Substitutions in a minibinder against a Xanthomonadales excisionase

The surface covered by the binder on this Xanthomonadales excisionase was mostly helical, with an aromatic patch bordered by charged residues and an aliphatic stretch near the C-terminus. All structures and effects on binding described here were inferred by computation, and none was measured.

Target sequence: MKLMLVHKWAEKYFDEDSRPDAQLLGRWCRNGKIPATKVVGQWYVDEHAWLAGGDDLVASVLAAA

Starting sequence of the 90-residue binder: SIQEERYALQFQGAMVRHRLLALADLLEKKIAKSTDQAKKKKAAEYFKLVGEINGRISAALEAGDFAATRKSLAAGRKLLRQIVELVKSL

Structure prediction before any mutation:
Amino acid sequence: MKLMLVHKWAEKYFDEDSRPDAQLLGRWCRNGKIPATKVVGQWYVDEHAWLAGGDDLVASVLAAA
Amino acid sequence: SIQEERYALQFQGAMVRHRLLALADLLEKKIAKSTDQAKKKKAAEYFKLVGEINGRISAALEAGDFAATRKSLAAGRKLLRQIVELVKSL
Repeated sequence: MKLMLVHKWAEKYFDEDSRPDAQLLGRWCRNGKIPATKVVGQWYVDEHAWLAGGDDLVASVLAAA
Repeated sequence: SIQEERYALQFQGAMVRHRLLALADLLEKKIAKSTDQAKKKKAAEYFKLVGEINGRISAALEAGDFAATRKSLAAGRKLLRQIVELVKSL
């Protein structure tokens, strides 16, 4: 729902010391570990889908917000 | 491998920590409109636990302590369910 560049997502959600590098982020996007889509050669993460994490209860609460 | 497990726990830590923060923010907004004092007291307890569990996950990850991280993540997931239940009641 809310798309953001995967590097911006990583900056927001991981402390600098534990932030995945570009190779790992690319692998997570390609393998579907994070909900991402490729637009014009760049990976974007659906932030709300990632926060829900496939948990219907959490998704329903986040959607009501 | 150990490195793969470390990355998995870092991923789960980021996810649980930030889900807790997002749901706590939602709870704060909803509880401010409530006049139910028992629910307000429960919300205050949950806000305190959010801070404590978030800190425990971060500290366990920084220490590289996989067992402490898994234990703290389990506590975080339990708190998530409790917050969702309280929010739904408001």

Binder helix 1 ran across both regions, while helix 3 rested against target L57. Each round compared one binder substitution with the parent sequence, meaning the best design up to that point.

In the first round, R70Y was predicted to impair binding and was dropped. The arginine, in helix 3, had no lasting contact with the target, and the variant could not be placed reliably, so the contacts left the loss unexplained.

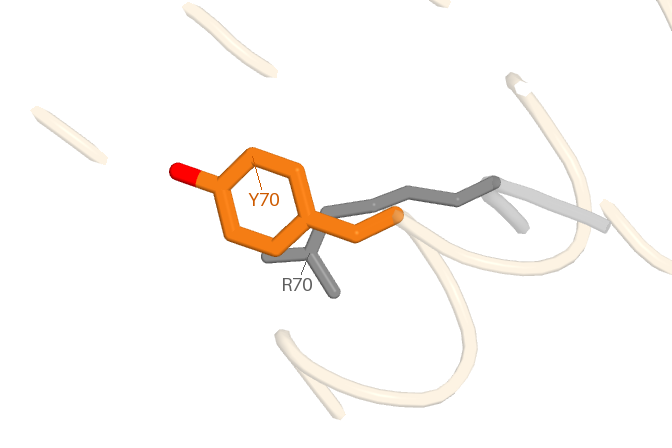
R70Y, with the old side chain in gray and the new one in orange; target residues, blue in other close-ups, are too distant to be drawn. The close-ups each come from a single predicted structure, whose polar contacts are dashed; some don't hold up in repeat predictions, and the text doesn't count them.

R19M, in helix 1, gave a predicted loss and was set aside. The arginine had hydrogen-bonded to the backbone of target W50 and L51 while lying against L51. No dependable complex emerged with methionine, which has a long side chain but cannot donate those hydrogen bonds, a likely reason for the loss.

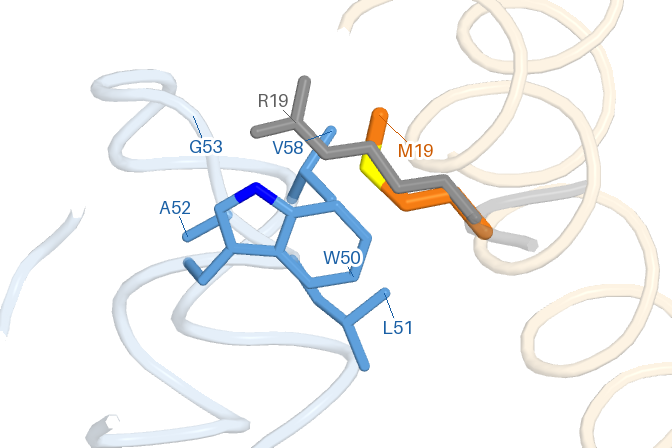
R19M with target W50, L51, A52, G53 and V58.

L23A was predicted to impair binding, so leucine stayed. This helix 1 residue had rested on target V61. The variant's position on the target was uncertain, but a methyl group was probably too short to cover that hydrophobic surface.

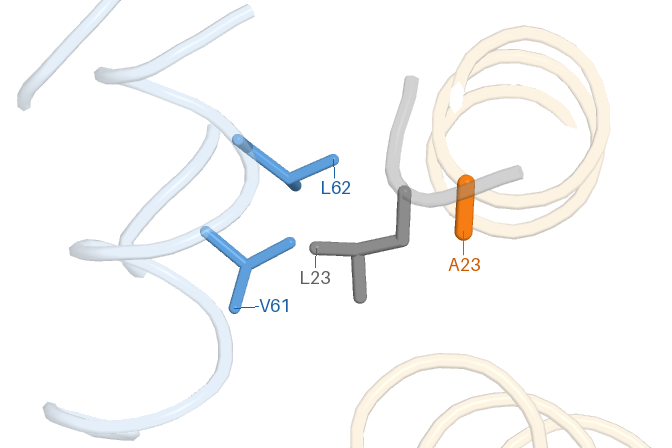
L23A beside target V61 and L62.

M15Q brought a predicted gain and entered the parent sequence. Methionine, in helix 1, had lain against target W50; glutamine preserved that contact and added a hydrogen bond to the same residue's backbone. The site appeared to reward a side chain of similar reach with a polar tip.

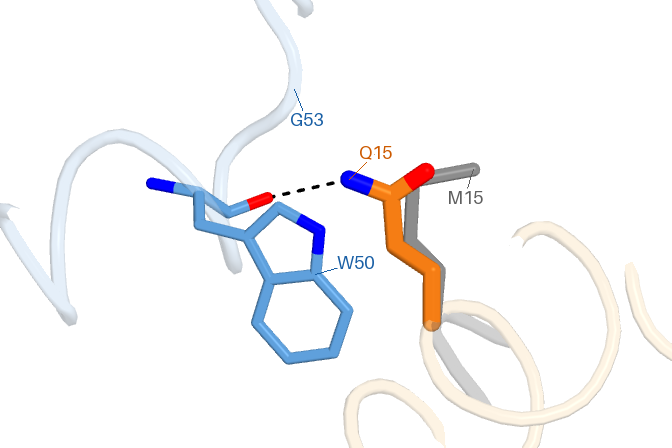
M15Q with target W50 and G53.

L26I, farther along helix 1, was predicted to improve binding and was carried forward. Leucine had touched target V61 and A65, and isoleucine also reached L62, suggesting a closer fit to this aliphatic stretch. Elsewhere, binder E62 came against target D17, and binder R19 lost a hydrogen bond to the backbone of target A52.

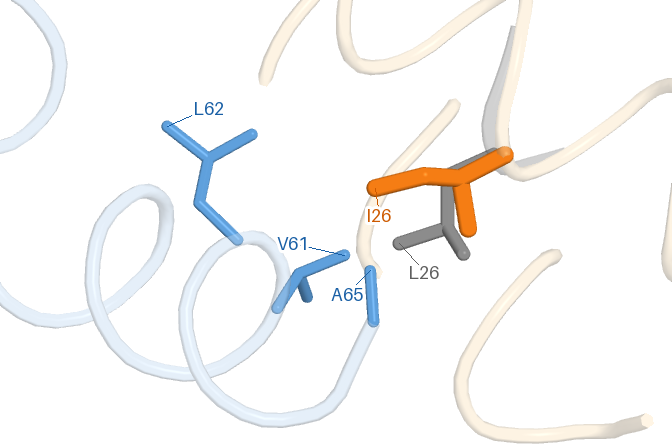
L26I with target V61, L62 and A65.

A8D left predicted binding about the same and was not adopted. Alanine, in helix 1, had made no persistent contact, whereas aspartate formed a salt bridge with target K33, and binder R19 regained its bond to target A52. These additions may have been offset, since target D15 lost its links to binder R17 and S58, and binder H18 lost a hydrogen bond to the backbone of target Y13.

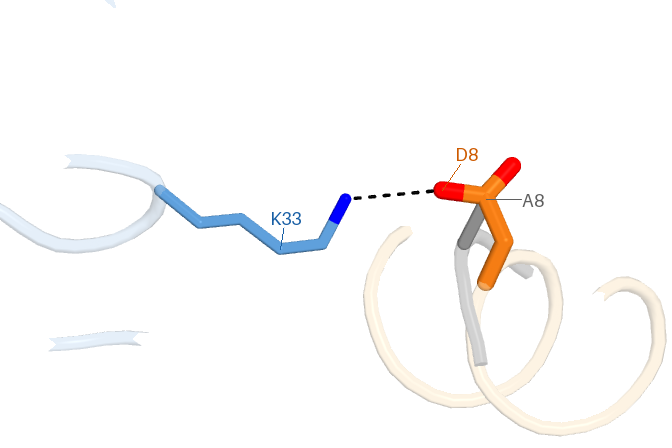
A8D beside target K33.

R19F produced a large predicted loss and was discarded. In this parent sequence, the arginine hydrogen-bonded to the backbone of target L51 and G53 and leaned on target L51 and V58. The variant had no reliable placement. As with methionine, hydrophobic bulk seemed unable to replace a hydrogen-bond donor.

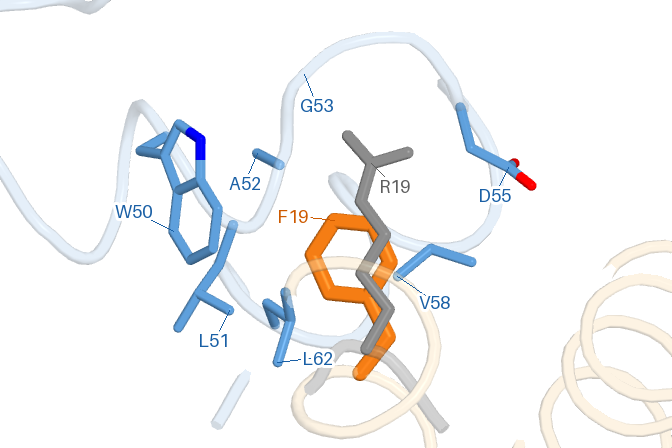
R19F among target W50, L51, A52, G53, D55, V58 and L62.

V84F, in helix 3, was predicted to impair binding severely, and valine was retained. Both side chains touched target L57 and V61, but the variant lost the hydrogen bond from binder H18 to the backbone of target Y13. The larger ring found no new partner and may have disturbed the seating of the binder.

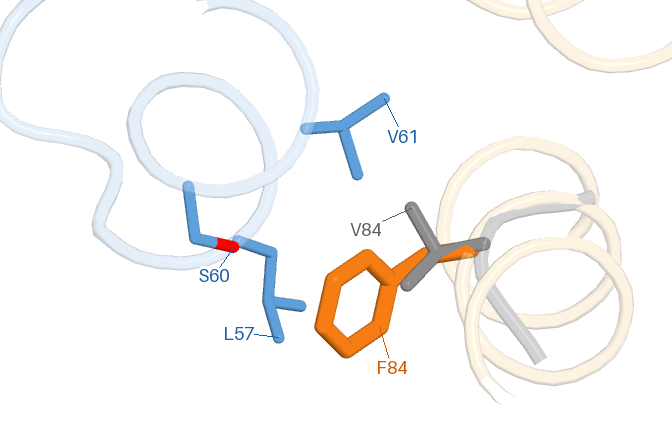
V84F with target L57, S60 and V61.

R17H led to a large predicted loss and went no further. The arginine, in helix 1, had formed a salt bridge with target D15. Histidine is shorter and mostly uncharged at neutral pH, so it probably could not sustain that pairing, although the modelled complex was too uncertain to show this.

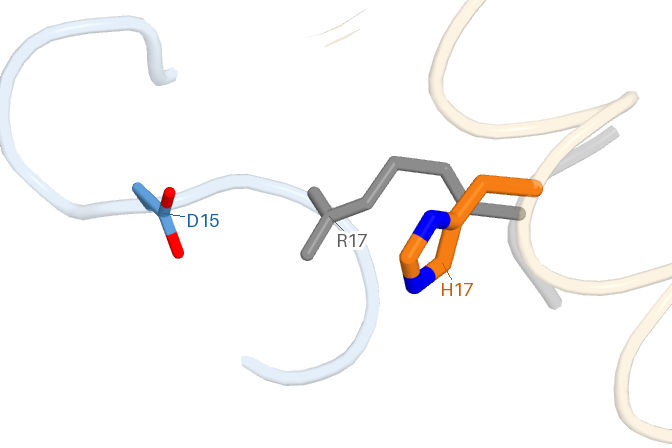
R17H beside target D15.

L80G, in helix 3, gave a large predicted gain and joined the parent sequence. Neither residue made steady contact with the target. Binder E4 lost a salt bridge with target R27, and binder Y7 and Q10 parted from target L24 and S18, respectively. These changes did not explain the gain.

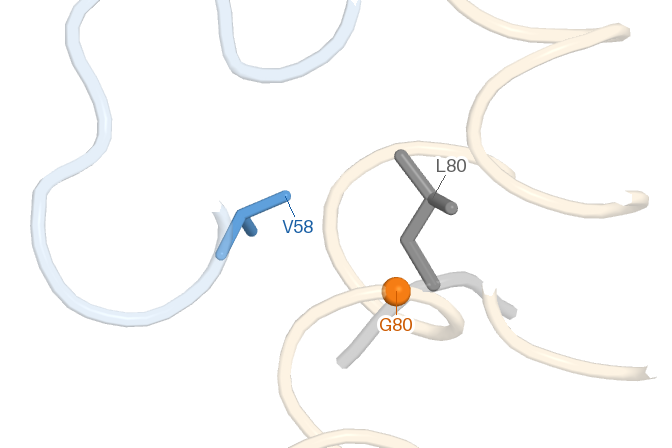
L80G with target V58.

Q15I was predicted to impair binding greatly, so glutamine remained. Isoleucine still touched target W50 but could not hydrogen-bond to its backbone, and target F14 exchanged its contact with binder A14 for one with binder F11. Glutamine had now outranked two nonpolar residues here, which pointed to the value of its hydrogen bond.

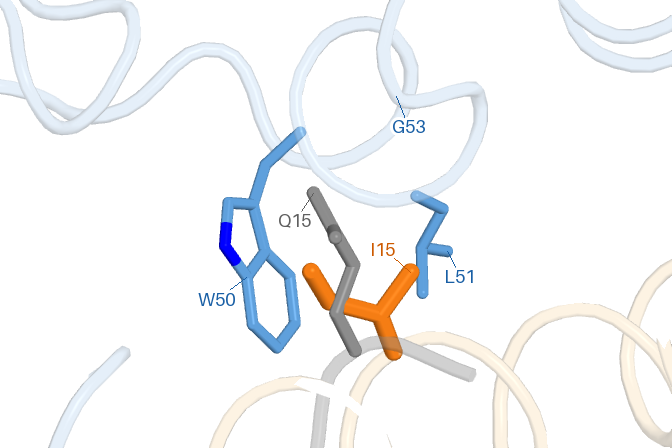
Q15I with target W50, L51 and G53.

F11L, in helix 1, was predicted to improve binding and was kept. Leucine preserved the contacts of phenylalanine with target W28, K33, I34 and W50 and added target W9. The salt bridge from binder E4 to target R27 returned, as did the contact of binder Y7 with target L24. The smaller side chain may have settled more easily among the tryptophans.

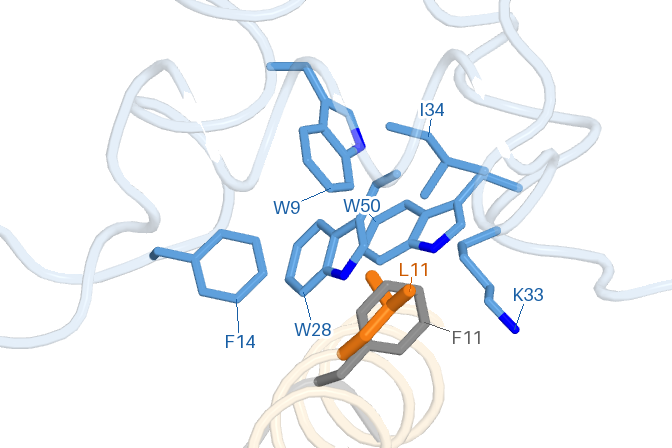
F11L among target W9, F14, W28, K33, I34 and W50.

V84D caused a large predicted loss, leaving the parent sequence unchanged. Valine had sat against target L57, V58 and V61; aspartate held only L57 and lay near the negative charge of target D55. Lost hydrophobic contact and repulsion probably outweighed the new interactions of binder Q10 with target F14 and S18, and of binder R19 with target A52.

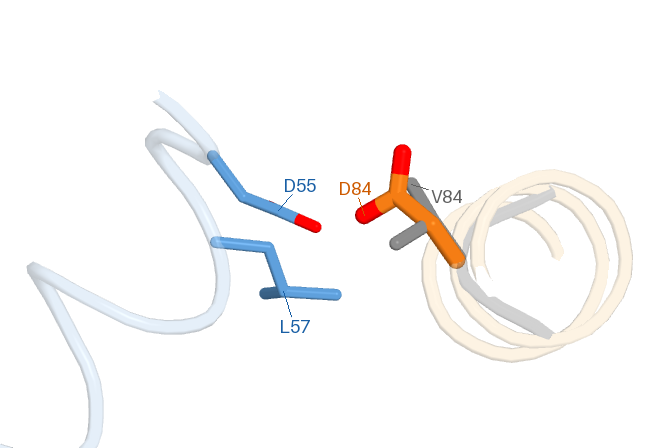
V84D with target D55 and L57, the old binder superimposed on the new pose.

R81P made little difference to predicted binding and was not taken up. Both residues, in helix 3, only grazed target D55, while binder R19 gained a contact with target L51. Proline often disrupts helices, but no net penalty was apparent here.

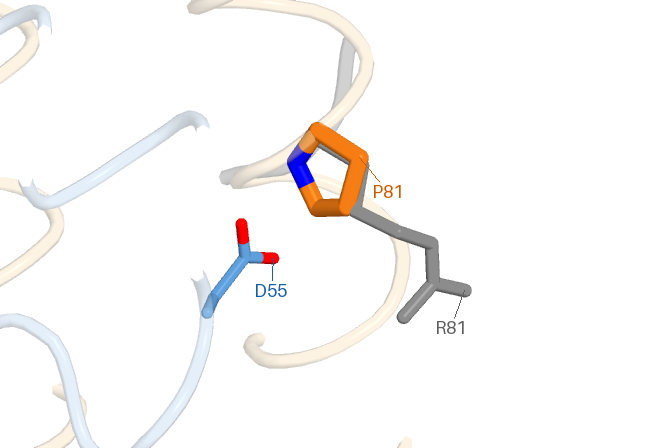
R81P beside target D55.

For L11I, the predicted loss was large, and leucine was retained. Of leucine's partners, target W9, W28, K33, I34 and W50, isoleucine kept only W28. Because the two residues are isomers, shape was the likely cause: branching next to the backbone may have kept the side chain from extending into the patch as leucine and phenylalanine had.

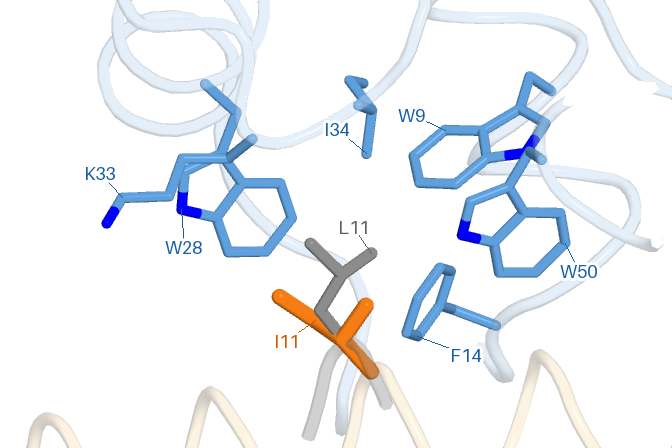
L11I among target W9, F14, W28, K33, I34 and W50.

L23V was predicted to leave binding essentially unchanged and was not carried forward. Valine gave up leucine's contact with target V61 and merely brushed target V58, while binder K88 came to rest on target L57. Taken with the alanine variant, this suggested that the position tolerated only modest shortening.

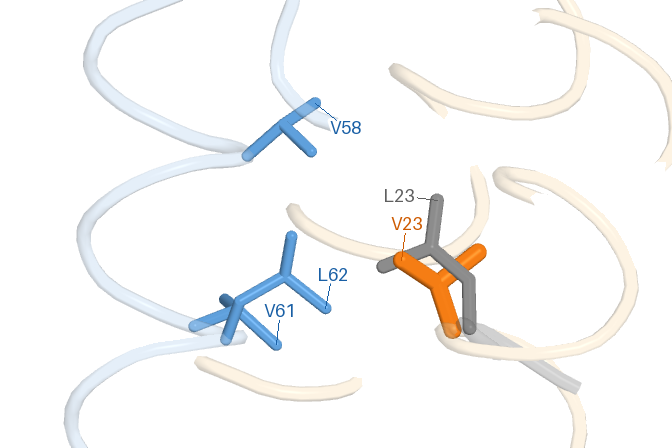
L23V with target V58, V61 and L62.

The best design overall combined F11L, M15Q, L26I and L80G. It showed a large predicted gain in binding over the starting sequence, and its interface was modelled with confidence.

Final sequence: SIQEERYALQLQGAQVRHRLLALADILEKKIAKSTDQAKKKKAAEYFKLVGEINGRISAALEAGDFAATRKSLAAGRKLGRQIVELVKSL

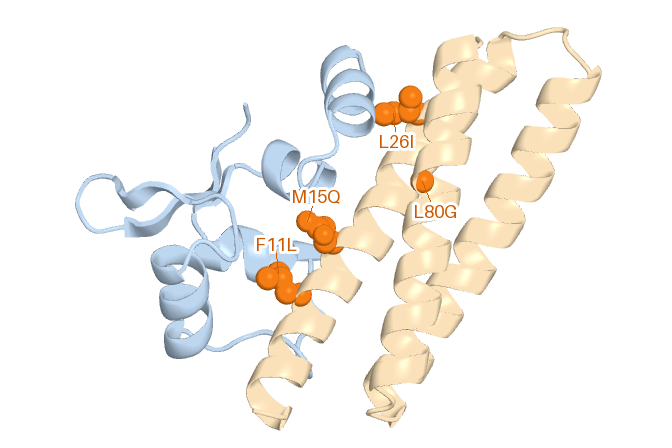
The whole final complex, with the target in pale blue, the binder in pale orange and the side chains that differ from the start as orange spheres.

At the target's aromatic patch, the predictions favored leucine at binder position 11, ahead of phenylalanine and well ahead of isoleucine. Beside it, the backbone of target W50 and L51 called for long, hydrogen-bonding side chains, namely glutamine at binder position 15 and arginine at 19. Arginine was also preferred to histidine at binder position 17, although its salt bridge was not among the final contacts. Binder E4, Y7, A14, H18 and V87 contributed to the final interface but were never varied.

Along the aliphatic stretch from target L57 to A65, the predictions favored medium-sized hydrophobic binder residues: leucine or valine at 23, isoleucine at 26 and valine at 84. Glycine was favored at 80, for reasons the contacts did not reveal. They argued against nonpolar replacements at 15 and 19, alanine at 23, tyrosine at 70, and either an aromatic ring or a negative charge at 84.